The site on this bacterial DUF433 domain-containing protein poses a mixed chemical problem: aromatic and aliphatic side chains lie among carboxylates, histidines and serines, so a binder has to cover greasy surface without stranding the polar groups beside it.

The target sequence: MMKPEQVINQDPEIHGGTPVFTGTRVPVKSLIDHLKAGDSLDYFLEGFPSVSREQAIAFLEIALMTTIGSHPWSDRDSKQHARTT

The starting design, a 92-residue minibinder: SDEASDAEINEVLERIKASGFSMAAITRGVQRAVERKSKRLLKAIYRLVAKNAPEAVPVLEEYMETQAEKYREKDPELARIFEDVLEEYAGQ

The two are predicted to dock like this:
Amino acid sequence: MMKPEQVINQDPEIHGGTPVFTGTRVPVKSLIDHLKAGDSLDYFLEGFPSVSREQAIAFLEIALMTTIGSHPWSDRDSKQHARTT
Amino acid sequence: SDEASDAEINEVLERIKASGFSMAAITRGVQRAVERKSKRLLKAIYRLVAKNAPEAVPVLEEYMETQAEKYREKDPELARIFEDVLEEYAGQ
């Protein structure tokens, strides 16, 4: 699994600090916009080839984990019950 | 010969505005300019985005650069349309 810093970068000199895929100038929001519009991941990657498929998938996984971790039904109680405790 | 009509240009611009300037709507508009080989439509899209959503301009420019590279060998005329617009507006 990629580390977060390999996936998302914020640099004040890149779009004023907008989160981009690391090593690119492509905002991570652009992937979300495409998916919300019904575009495939492949269509997005064809238009923004500086973004790797691995980075795009890793970003989506990070977004999922962040969302699950912030909700009351989230991983603290679920992980205790399901796996480790 | 592939000039987009004023009505078609307006239709594309209205869809981009209605989307709130999402990159998905912008790239679809650019693809309409590709279909028409229309420098006029491409310029109109660029000017609209630059005026109303300047934060999207660098992303639009990267998409246009990708399009120029994509077509450089298989449709040099189309690649030139992208390069010309980039040089005119982004060529600081």

Nothing here is measured; the structures and the effects on binding are a prediction model's presumably sensible guesses.

At the outset, the binder's helix 2 meets target Asp33, His34, Asp39 and Phe48, while its helix 4 runs past target His15, Pro27 and the stretch from Glu46 to Ser50. Each step makes two replacements in the best design so far and is judged against it.

The first step, Ser22Tyr with Met23Leu, underperforms in silico. The original loop serine only grazes target Asp33, and the methionine on helix 2 brushes target Ser30, Asp33, His34 and Phe48. The variant cannot be placed reliably, so the contacts offer no explanation, and the starting design stays.

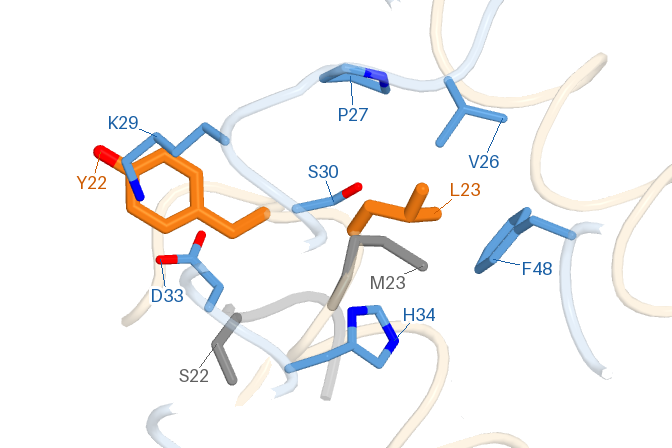
Ser22Tyr and Met23Leu near target Asp33, His34 and Phe48, with old side chains gray, new ones orange and target residues blue. Only one of the repeated predictions is pictured each time, with dashes for its possible hydrogen bonds; only those that persist from model to model count as bonds in the text.

Asp2Gly with Val59Ala is expected to give a much stronger binder, and both are carried forward. Loop position 2 makes no lasting contact in either form. On helix 4, valine rests against target Pro27 and Phe48, whereas alanine meets Val26 and Phe48. Binder Met23 also gains a backbone hydrogen bond to target Asp33 and packing against His34. The smaller side chain may let both helices settle closer, though its effect is not isolated.

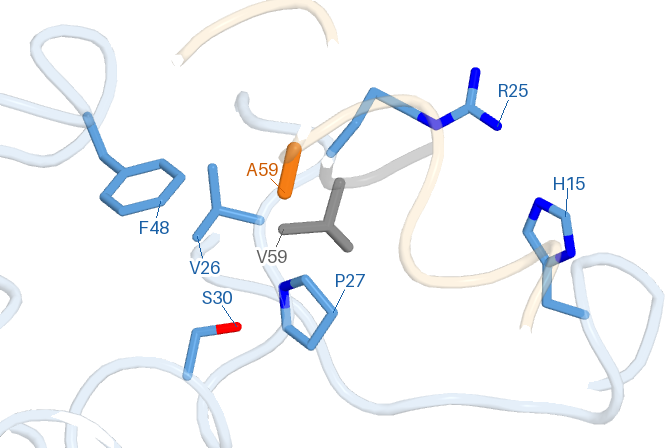
Val59Ala beside target Val26, Pro27 and Phe48.

Next, Glu3Gly with Thr27Val outperforms in silico and becomes the best design so far. Loop position 3 has no steady partner before or after. On helix 2, threonine touches target Phe48, and valine keeps that contact while adding Tyr43. Exchanging a hydroxyl for a methyl preserves the branched shape and plausibly suits these aromatic rings, although the glycine could contribute too.

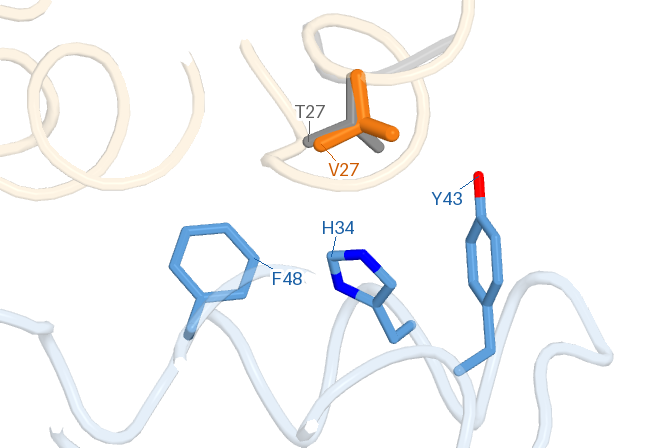
Thr27Val with target His34, Tyr43 and Phe48.

For Met23Phe with Glu62Phe, the predicted effect is strongly negative. The methionine now lies against target Ser30, His34 and Phe48, while the glutamate on helix 4 lines target Phe48, Pro49 and Ser50 and hydrogen bonds to that serine, including its backbone. No dependable arrangement emerges for the variant. Rigid rings may fit poorly, and a phenyl group cannot supply those hydrogen bonds.

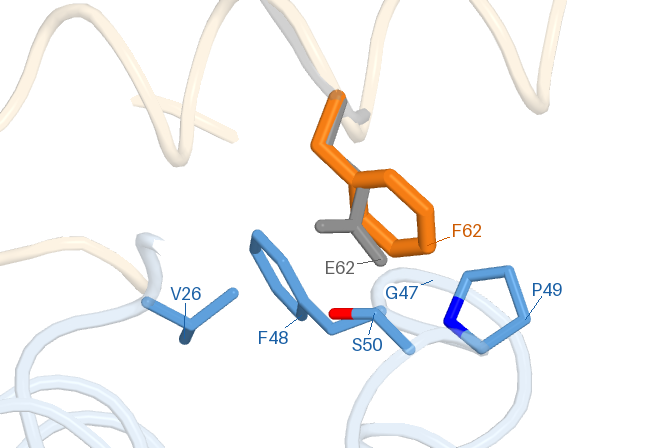
Glu62Phe, laid onto the earlier design's pose, near target Phe48, Pro49 and Ser50.

Phe21Gly with Arg28His leaves predicted binding about level and is not kept. Loop position 21 gives up a faint touch on target Asp33, against which binder Ala24 now packs. On helix 2, the arginine's salt bridge to target Asp39 becomes a histidine hydrogen bond, suggesting that a full charge is unnecessary here.

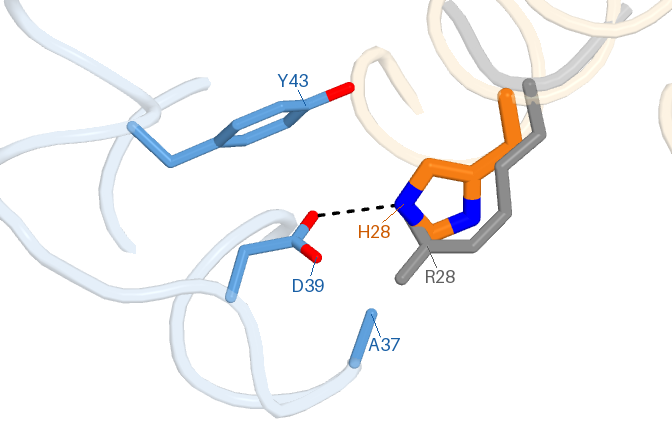
Arg28His near target Ala37, Asp39 and Tyr43.

Ser22Asp with Ala24Tyr underperforms badly in silico. Where serine sits against target Asp33, aspartate forms a salbridge with target Lys29 but brings like charge close to Asp33. On helix 2, alanine contacts only target His34; tyrosine adds Asp33 and Ala37 and hydrogen bonds to Asp39. Helix 4 gains hydrogen bonds too, yet binder Met23 loses its hold on target Asp33 and His34, and binder Val27 leaves target Tyr43. Repulsion or bulk may be displacing more valuable contacts.

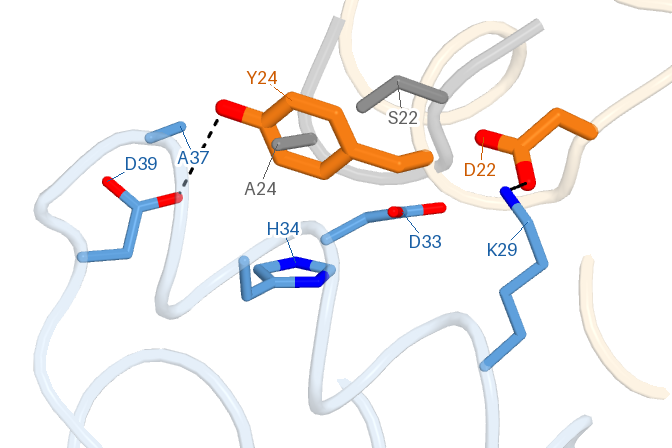
Ser22Asp and Ala24Tyr among target Lys29, Asp33, His34 and Asp39.

With Met23Glu and Thr66Ile, the design is expected to be a far weaker binder. The threonine on helix 4 normally leans on target Pro49, but the variant's position is too uncertain to assign contacts. Putting a carboxylate where methionine meets target Phe48, close to acidic Asp33, is a likely cost, inseparable here from any cost of the isoleucine.

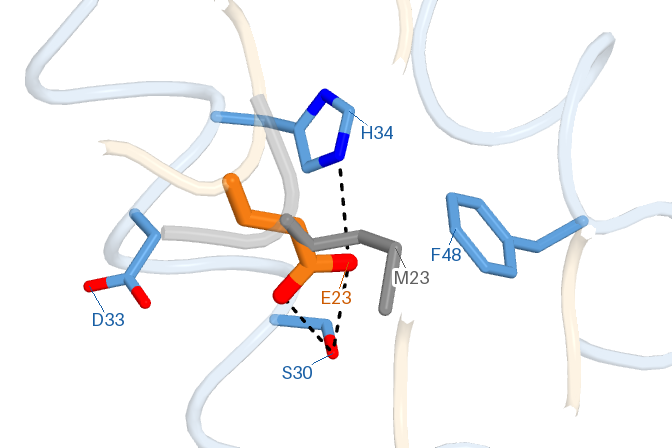
Met23Glu near target Ser30, Asp33, His34 and Phe48.

Ser22Asn with Met23Leu has a large negative predicted effect. Asparagine still touches target Asp33, and leucine retains target Ser30, His34 and Phe48, but the backbone hydrogen bond to Asp33 disappears. Binder Val27, Glu55 and Ala59 also lose target Tyr43, His15 and Val26, respectively. Perhaps branched leucine cannot lie as flexible methionine does and shifts the binder, though asparagine may share the responsibility.

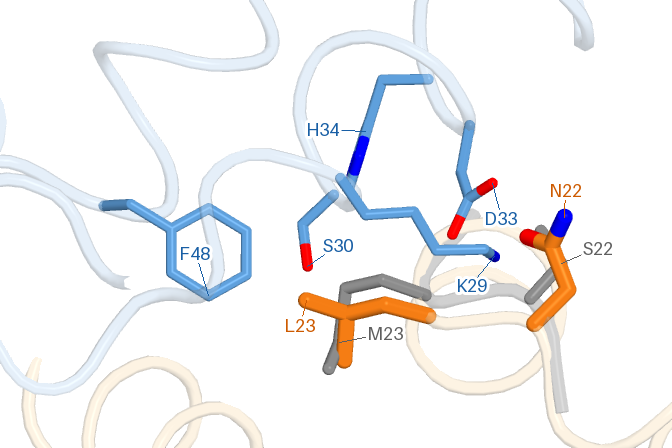
Ser22Asn and Met23Leu beside target Ser30, Asp33, His34 and Phe48.

On helix 4, Pro58Glu with Ala59Leu underperforms by a wide margin in silico. Proline ordinarily nestles against target His15 and Arg25, and alanine against Val26 and Phe48. The variant finds no convincing placement. Crowding by leucine would agree with the earlier gain when position 59 shrinks, but removing proline may also alter the local backbone.

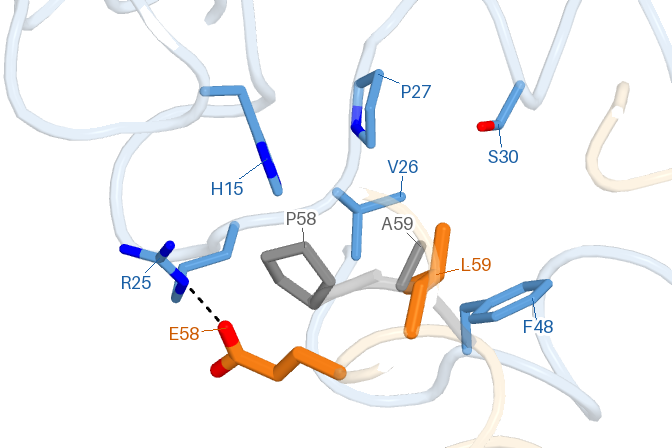
Pro58Glu and Ala59Leu near target His15, Arg25, Val26 and Phe48.

A much weaker binder is expected from Phe21Ile with Glu62Ile. Position 21 again loses only its glancing contact. Isoleucine at 62 meets target Arg25 and Val26 in place of Phe48, Pro49 and Ser50, and the serine hydrogen bonds vanish. Binder Glu55 comes off target His15 and Thr18, and binder Pro58 off target Arg25, which suggests that the glutamate at 62 helps align helix 4.

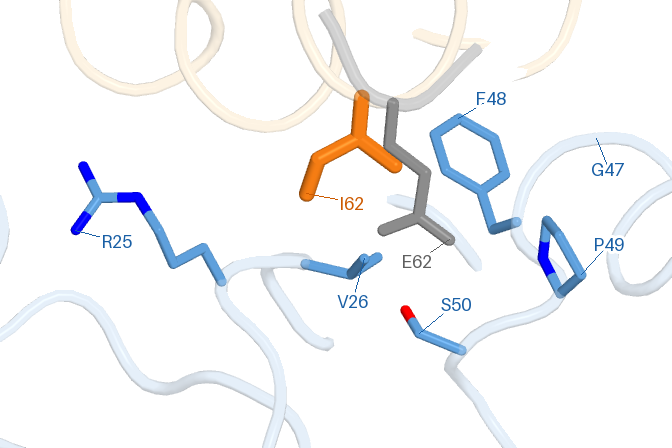
Glu62Ile with target Arg25, Val26, Phe48 and Ser50.

The step to Ala24Gln and Tyr63Phe has a sharply negative predicted effect. Beforehand, alanine abuts target His34, and the tyrosine on helix 4 covers target Gly47 and Phe48. Afterward there is no trustworthy complex to inspect, so either the added bulk or the missing hydroxyl could matter.

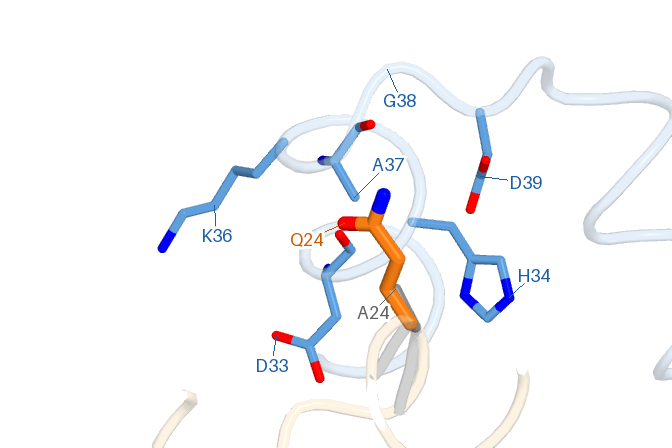
Ala24Gln, superimposed on the earlier design's pose, near target Asp33, His34 and Ala37.

Phe21Leu with Glu55Pro makes little difference in silico and is set aside. Leucine has no steady partner, and proline on helix 4 touches target His15 and Thr18 as glutamate does. That contact apparently depends little on charge.

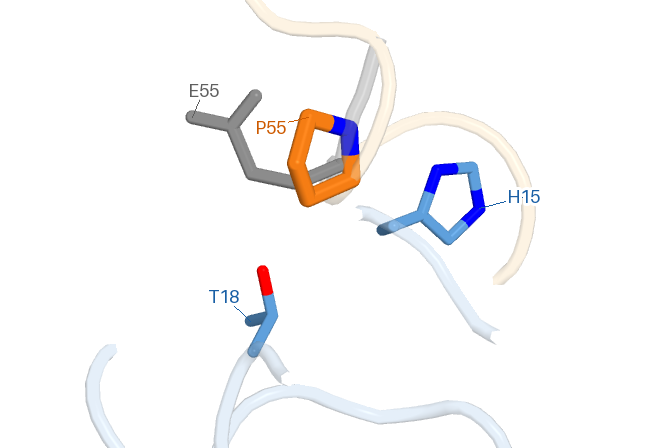
Glu55Pro beside target His15 and Thr18.

The predicted effect of Phe21Met with Arg28Tyr is roughly neutral, so the best design so far stands. Neither new side chain engages the target consistently. The salt bridge to target Asp39 goes, as does binder Pro58's contact with target His15, while binder Ala24 picks up target Asp33. The bridge therefore looks dispensable.

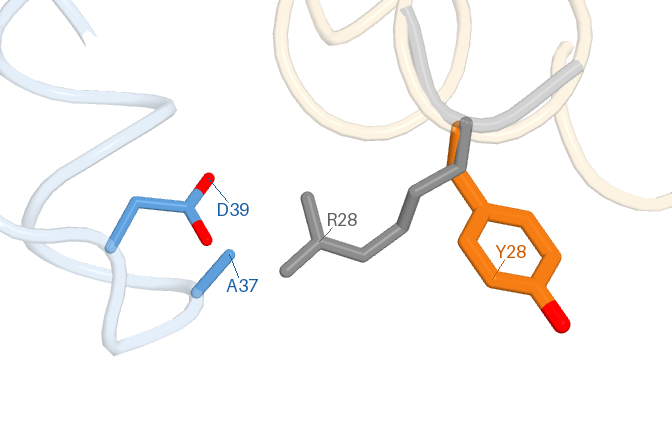
Arg28Tyr near target Ala37 and Asp39.

Val27Ala with Arg28Ser greatly underperforms in silico. Alanine gives up valine's packing on target Tyr43 and Phe48 and merely skims His34, serine loses the bridge to target Asp39, and helix 4 sheds contacts as well. Since other replacements of binder Arg28 are tolerated, the lost aromatic packing is the likelier cause.

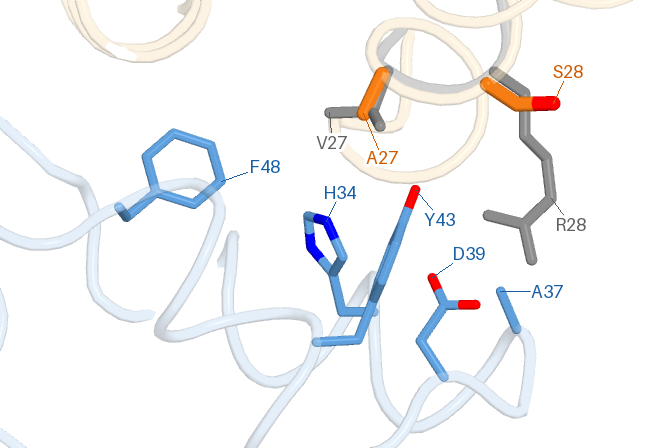
Val27Ala and Arg28Ser among target His34, Asp39, Tyr43 and Phe48.

Ala24Arg with Ala59Glu is expected to yield a far weaker binder. Both replace a methyl with a long charged side chain, one facing target His34 and the other target Val26 and Phe48. The variant's binding geometry is unresolved, but crowding, or burial of charge against nonpolar surface, would be a reasonable explanation.

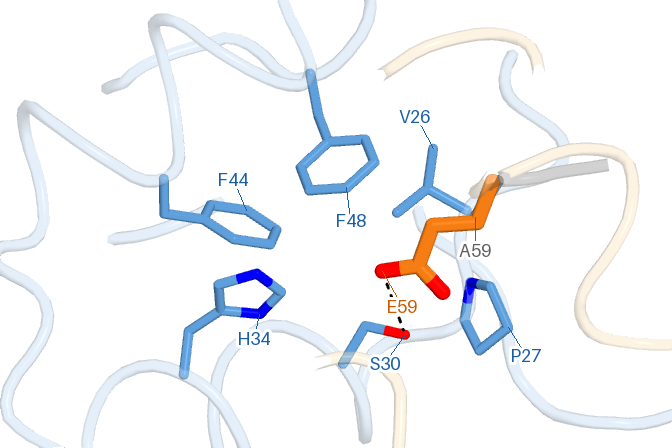
Ala59Glu near target Val26, Pro27 and Phe48.

Met23Phe with Thr66Tyr underperforms heavily in silico. Aromatic rings replace the methionine lying on target Ser30, His34 and Phe48 and the threonine on target Pro49. With no reliable placement, the new contacts are unknown, though either ring may be too bulky.

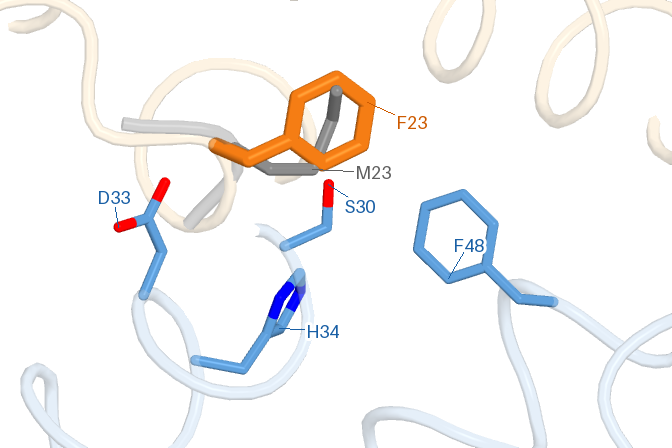
Met23Phe beside target Ser30, Asp33, His34 and Phe48.

The best design overall comes from the third step and carries Asp2Gly, Glu3Gly, Thr27Val and Val59Ala. Its interface is confidently modelled, and it is expected to be a much stronger binder than the start.

Its sequence: SGGASDAEINEVLERIKASGFSMAAIVRGVQRAVERKSKRLLKAIYRLVAKNAPEAVPALEEYMETQAEKYREKDPELARIFEDVLEEYAGQ

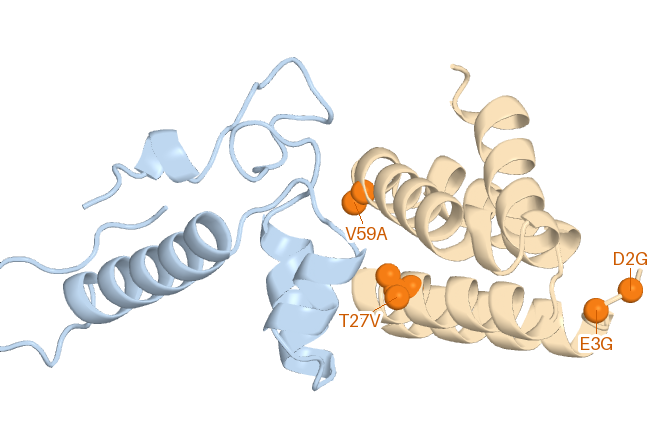
The final complex, with the target pale blue, the binder pale orange and side chains that differ from the start as orange spheres.

The predictions favor a close nonpolar fit around target Phe48: flexible methionine at binder position 23, with its backbone hydrogen bond to target Asp33, valine at 27 reaching target Tyr43, and small alanine at 59 beside target Val26. Glutamate at 62 supplies the apparent polar anchor on target Ser50. Binder Ser22, Ala24, Pro58, Tyr63 and Thr66 complete the surface, while positions 21, 28 and 55 tolerate some variety. Because the replacements come in pairs, each preference is an inference. Taken together, the predictions favor avoiding bulk or charge at 24 and 59, acids near target Asp33, rings or branching at 23, a smaller residue at 27, and hydrophobic side chains at 62.